The target is small ribosomal subunit protein bS20 from Prochlorococcus marinus.

Target sequence: MANNKSAKKRIQIAERNRLNNKSYKSTVRTLTKKTLENCEKYKKEPNEDNMNLVKTSLNKAFSLIDKAVKKNVLHKNNGANKKSKINKFVKTALNIK

Starting antibody Fv, numbered sequentially along the heavy (H:) and light (L:) chains: VH: QVQLQESGPGLVKPSETLSLTCTVSGFSLSSGYPHWVRQAPGKGLEWLGVILLLGMAKYNTPFTSRLTISVDTSKNQFSLKLSSVTAADTAVYYCARSYNNAFDHWGQGTLVTVSS VL: EIVLTQSPDFQSVTPKEKVTITCRASQSIGTYLHWYQQKPDQSPKLLIKHASTLLSGIPSRFSGSGSGTDFTLTINSLEAEDAATYYCQQWSGSQLTFGQGTKLEIK

Here is the predicted structure of the unmutated complex.
Amino acid sequence: MANNKSAKKRIQIAERNRLNNKSYKSTVRTLTKKTLENCEKYKKEPNEDNMNLVKTSLNKAFSLIDKAVKKNVLHKNNGANKKSKINKFVKTALNIK
Amino acid sequence: QVQLQESGPGLVKPSETLSLTCTVSGFSLSSGYPHWVRQAPGKGLEWLGVILLLGMAKYNTPFTSRLTISVDTSKNQFSLKLSSVTAADTAVYYCARSYNNAFDHWGQGTLVTVSS
Amino acid sequence: EIVLTQSPDFQSVTPKEKVTITCRASQSIGTYLHWYQQKPDQSPKLLIKHASTLLSGIPSRFSGSGSGTDFTLTINSLEAEDAATYYCQQWSGSQLTFGQGTKLEIK
């Protein structure tokens, strides 16, 4: 009887964690896409306003990746790899003549 | 309150490297963009370059082969190195912060003379 | 590269007169045009940003106008302390440029 209550609670916690992990990963993907879109805007019109759009979206994406690593949604190596890929793309965009 | 202060040698010999440091207080280097600007005696203002996101530098085109600017965020400092200087590089050197595409804060400027 | 051409290079002006300085860009820069005042042996001081926005603490006799390629700085009633060199500046693309400067002197 006590094992049956414990099993139900563990199923409930596991489902909550699964939905939270999916939400974090989906939001990381969205912010990454937004950062890349802002990079394309900067490449077309390389002014400080468009640089600030890149900066803001990059900072939000990195903050969320760090939070996801802290909450064990992402392994630290996966978080670092995601940041590295975003950094490479941003650096390429900022090197526009 | 935002303050920028240039420091470095006031005299540099021809063919050597001019090296300056800007120390910033009252703002994080992440809240605006740090630039170097110079002014030859009796002449106009000349933009040298800027530190952008991720420490990436952009240079005024004529200086791309001789100029390096860099940032040390732990010290709230950014620096300029201009190699192979000549008398034409004699100028007052300013560090400045841009915010919304305009320079809202300037250092005092430091005169650097290139002379034998 | 976007070239900014100021006019005039130099003007000698009587106090209390209206002064107009122009800045012409070699291609459209929208309203990304800023004005600075530089007195002898001083750092430049931002007067006007984005063509027409007057900075806090700048006297209301200063005004700016224009968009695209043609911009104007106006001093409605010149004071003796306004004797200085004035620069326009743009950063609408990858290269930041200044105008060559306009020196105002008092007659």

All structures and effects on binding described here are computed, and none has been tested by experiment.

The first variant combines H:L54Q with L:S92L and is predicted to be harmless, scoring level with the starting design, which remains the reference. H:L54 lies against L58, N87, V90 and K91 (target residues carry no prefix), whereas the glutamine finds no stable partner. L:L92 only grazes P46 and N47. New contacts elsewhere, including a hydrogen bond from the H:G32 backbone to K55, may offset the lost packing.

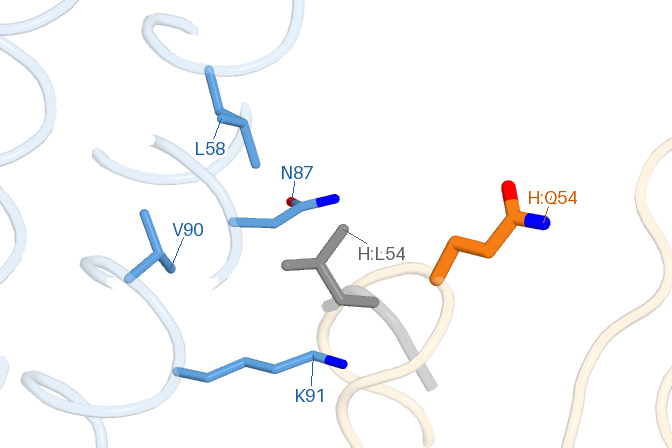
H:L54Q, with the old side chain in gray, the new one in orange, and target residues L58, N87, V90 and K91 in blue. Each close-up shows one of several predicted models, with close polar atoms joined by dashes; the discussion ignores those that don't recur across predictions.

With H:Y33V, computed binding goes down. The tyrosine in CDR-H1 rests on E48 and M51 and hydrogen-bonds to N52. Valine is shorter and has no polar group to do the same, but the variant cannot be placed reliably on the target, so its contacts are unknown.

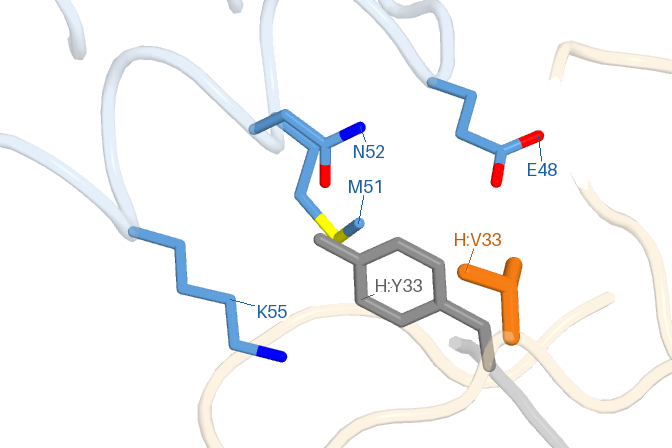
H:Y33V with target residues E48, M51, N52 and K55.

H:N101M, in CDR-H3, is expected to hurt. The asparagine lies against E48 and forms reciprocal hydrogen bonds with it, each side chain reaching the other's backbone. Methionine lacks the amide this arrangement needs, although the modeled pose is too uncertain to confirm that explanation.

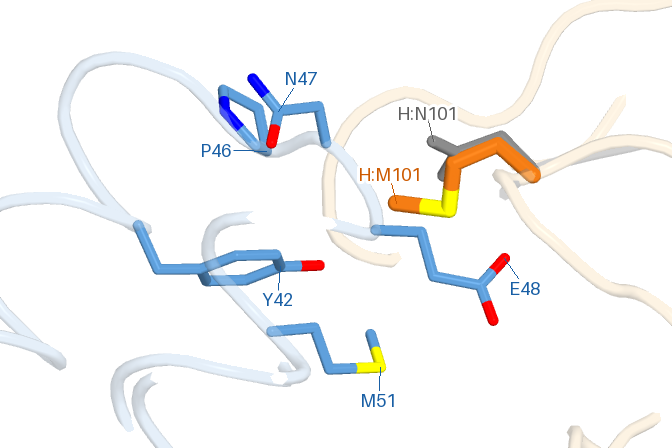
H:N101M, with the old binder laid onto the new pose, and target residues Y42, P46, N47, E48 and M51.

H:L53F, in CDR-H2, is predicted to improve binding and becomes the reference. Leucine contacts M51, V54 and K55; phenylalanine keeps K55 and reaches L58, V90 and L94. The larger ring probably fills this mostly nonpolar helical surface more fully. Its neighbor H:L54 also changes partners, leaving N87, V90 and K91 for F62.

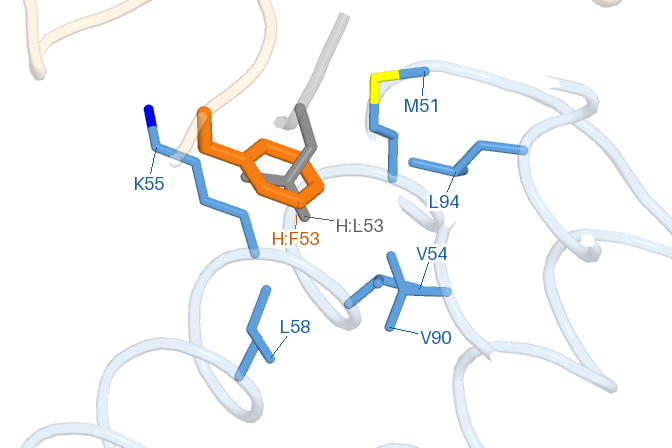
H:L53F with target residues M51, V54, K55, L58, V90 and L94.

The H:Y33F variant is far inferior by the score. The ring still covers E48, M51, N52 and K55, but without the hydroxyl it cannot hydrogen-bond to N52. That bond therefore appears important, which would also fit the result with valine.

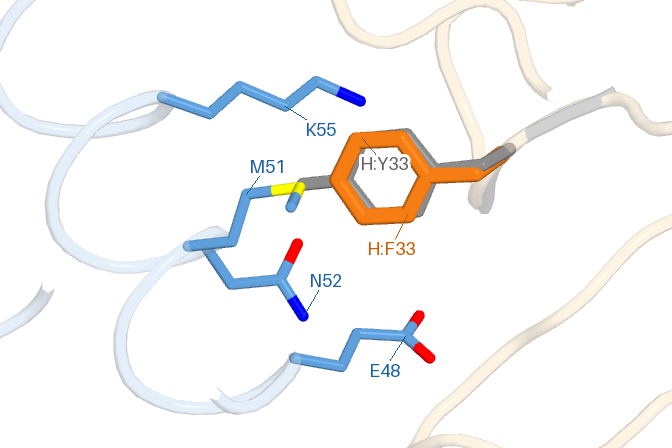
H:Y33F beside target residues E48, M51, N52 and K55.

H:L54Q and L:S92L, now made in the presence of H:F53, are predicted to be helpful, and both enter the reference. The glutamine preserves the leucine's contacts with L58 and F62 and adds a hydrogen bond to N59. In CDR-L3, L:L92 settles against N47, which serine only brushes, while L:Y32 loses its bond to D49. The same pair has no net effect in the starting design, so H:F53 seems to place H:54 where an amide is useful. The contributions of the two mutations cannot, however, be separated.

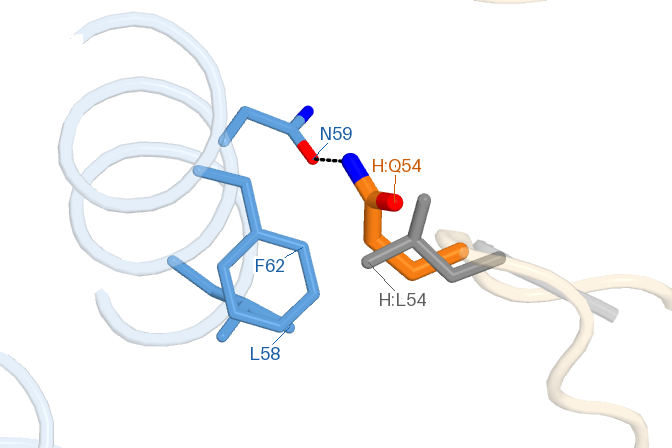
H:L54Q with target residues L58, N59 and F62.

H:L52W is predicted to impair binding severely. Tryptophan keeps the leucine's contact with M51 and extends to I96, but the pose shifts: H:Y33 leaves E48, and H:F53 leaves V54 and L94. The indole is probably too bulky for this site, and new backbone hydrogen bonds elsewhere do not appear to compensate.

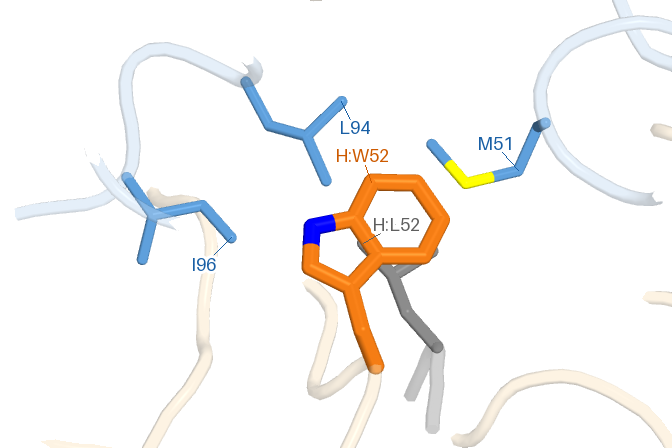
H:L52W beside target residues M51, L94 and I96.

Computed binding goes down sharply with H:F53D. In the reference, the ring lies across M51, V54, K55, L58 and L94, whereas aspartate makes only glancing contact with K55. H:Q54 also loses its hold on L58 and N59. A short, charged side chain seems poorly matched to this hydrophobic patch, even with a lysine nearby.

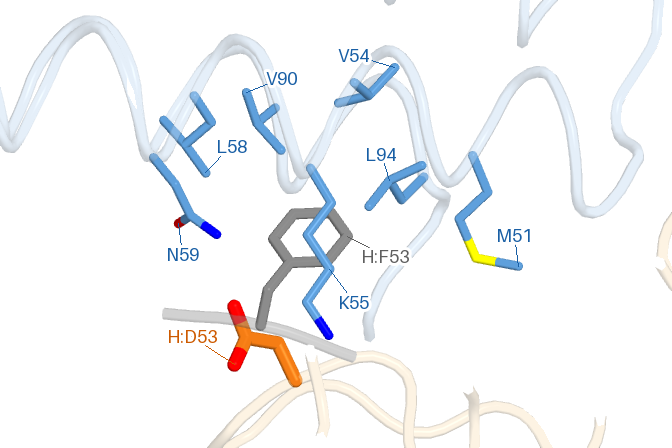
H:F53D with target residues M51, V54, K55, L58, N59, V90 and L94.

H:F53I is expected to hurt greatly. Isoleucine touches the same target residues as phenylalanine, so its partners do not explain the result. A β-branched chain may fit less closely than a flat ring, and contacts are lost elsewhere, including those of H:K58 with L94 and I96. Taken with the earlier leucine, this suggests that hydrophobicity alone is insufficient here.

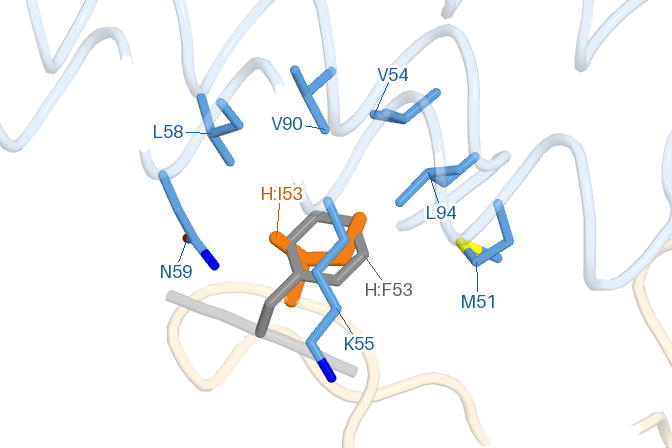
H:F53I with target residues M51, V54, K55, L58, N59, V90 and L94.

The combination of H:L29I and H:Q54G is predicted to be very harmful. Neither residue at H:29 engages the target consistently. Glycine at H:54 gives up the bond to N59 and the packing against L58 and F62, leaving only faint contact with L58 and N87. This loss is a plausible cause, though an indirect effect of H:L29I on loop shape cannot be excluded.

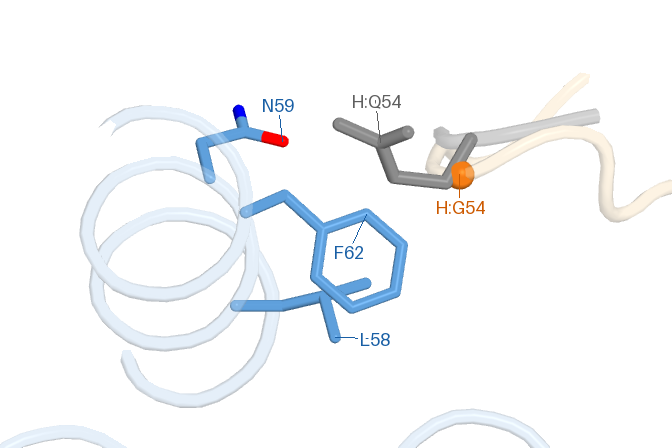
H:Q54G beside target residues L58, N59 and F62.

The variant carrying H:M56Y and H:N100R is slightly superior by the score and becomes the reference. Tyrosine retains the methionine's contacts with N87, V90, K91 and I96, adds L58 and L94, and hydrogen-bonds to N87. Arginine keeps the backbone bond to E48 and forms a salt bridge with D49. A polar-tipped ring suits the first, mixed surface and a positive charge suits the second, acidic one, but the small gain cannot be assigned to either alone.

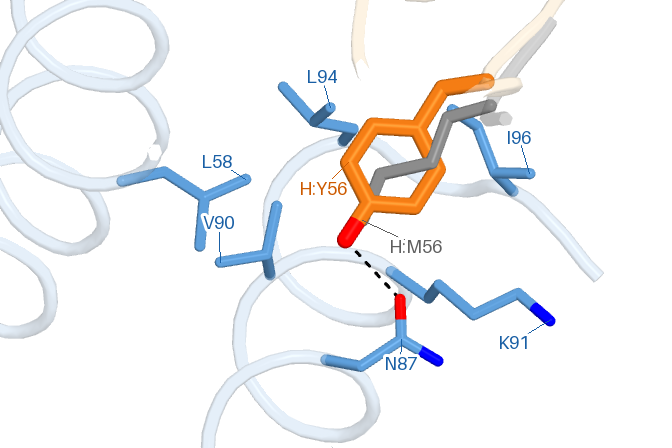
H:M56Y with target residues L58, N87, V90, K91, L94 and I96.

When H:Q54L and L:L92S restore the starting residues at these positions, computed binding goes down steeply. H:L54 still contacts L58 and F62 but cannot bond to N59, and L:S92 withdraws from N47, only skimming P46. H:Y33 and H:Y56 also lose some packing, although L:Y32 regains its bond to D49. The result supports keeping the glutamine and leucine together in this background.

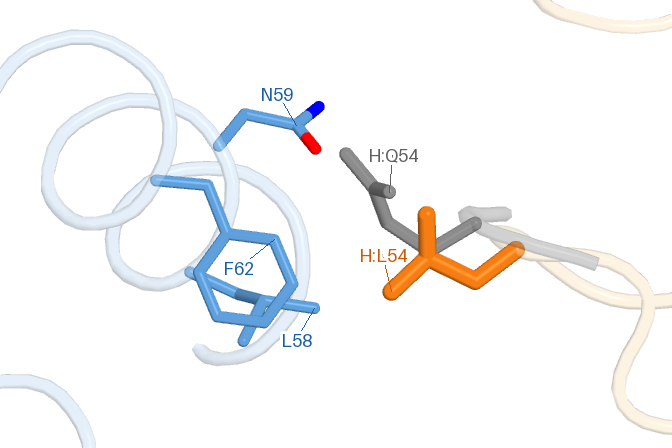
H:Q54L with target residues L58, N59 and F62.

H:A57L together with L:G93Y is predicted to impair binding. Either residue at H:57 scarcely reaches I96. L:G93 makes a backbone-to-backbone hydrogen bond with P46, which tyrosine replaces with packing, and H:K58 loses its bond to Y42. Glycine may permit a backbone geometry that larger residues disfavor, although H:A57L could also contribute.

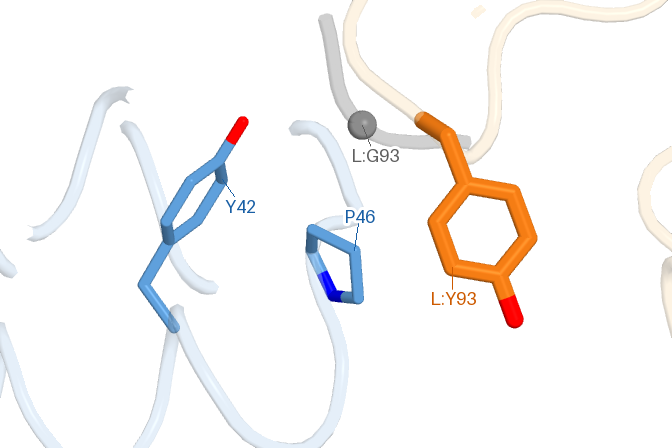
L:G93Y beside target residues Y42 and P46.

Pairing H:Q54W with L:G93F gives a variant that is much inferior by the score. Tryptophan maintains the contacts with L58 and F62 and even the bond to N59, but H:Y33, H:F53 and H:Y56 each lose some packing, perhaps through crowding. Phenylalanine, like tyrosine at L:93, trades the backbone bond with P46 for packing. Either mutation, or both, may be responsible.

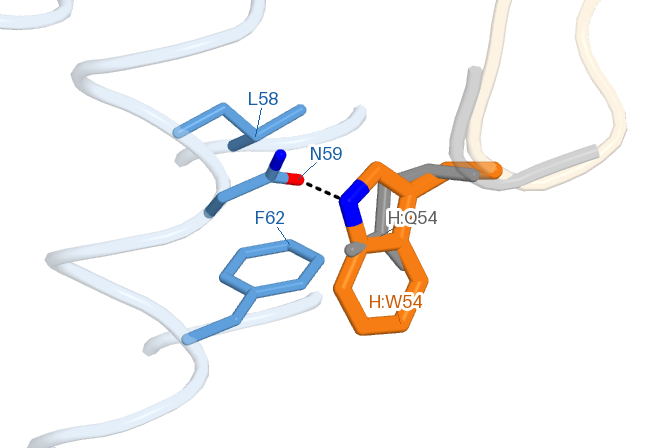
H:Q54W with target residues L58, N59 and F62.

The best design overall carries H:L53F, H:L54Q, H:M56Y, H:N100R and L:S92L. It is far superior to the starting design by the score, and its interface is modeled with confidence.

Final sequence: VH: QVQLQESGPGLVKPSETLSLTCTVSGFSLSSGYPHWVRQAPGKGLEWLGVILFQGYAKYNTPFTSRLTISVDTSKNQFSLKLSSVTAADTAVYYCARSYRNAFDHWGQGTLVTVSS VL: EIVLTQSPDFQSVTPKEKVTITCRASQSIGTYLHWYQQKPDQSPKLLIKHASTLLSGIPSRFSGSGSGTDFTLTINSLEAEDAATYYCQQWLGSQLTFGQGTKLEIK

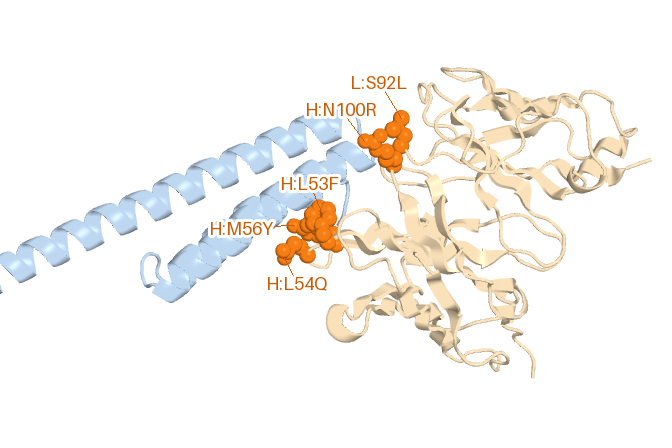
The whole final complex, with the target in pale blue, the binder in pale orange, and side chains that differ from the start as orange spheres.

Against this target, the predictions favor a CDR-H2 that covers the hydrophobic helical surface around M51, L58 and L94 while bonding to its polar neighbors. Phenylalanine at H:53 has the clearest support, being preferred to leucine, isoleucine and aspartate. With that ring in place, the models favor glutamine at H:54, bonded to N59, jointly with leucine at L:92 against N47. In CDR-H1, they call for tyrosine at H:33, with its hydroxyl directed to N52.

Around E48 and D49, the favored contacts are largely polar, with asparagine at H:101 pairing with E48. Arginine at H:100 opposite D49, combined with tyrosine at H:56 on the helical surface, adds a slight predicted benefit. The models argue against tryptophan at H:52, removal of the H:Y33 hydroxyl and methionine at H:101. On the weaker evidence of paired mutations, they also discourage glycine or tryptophan at H:54 and aromatic replacements for L:G93, whose backbone bonds to P46.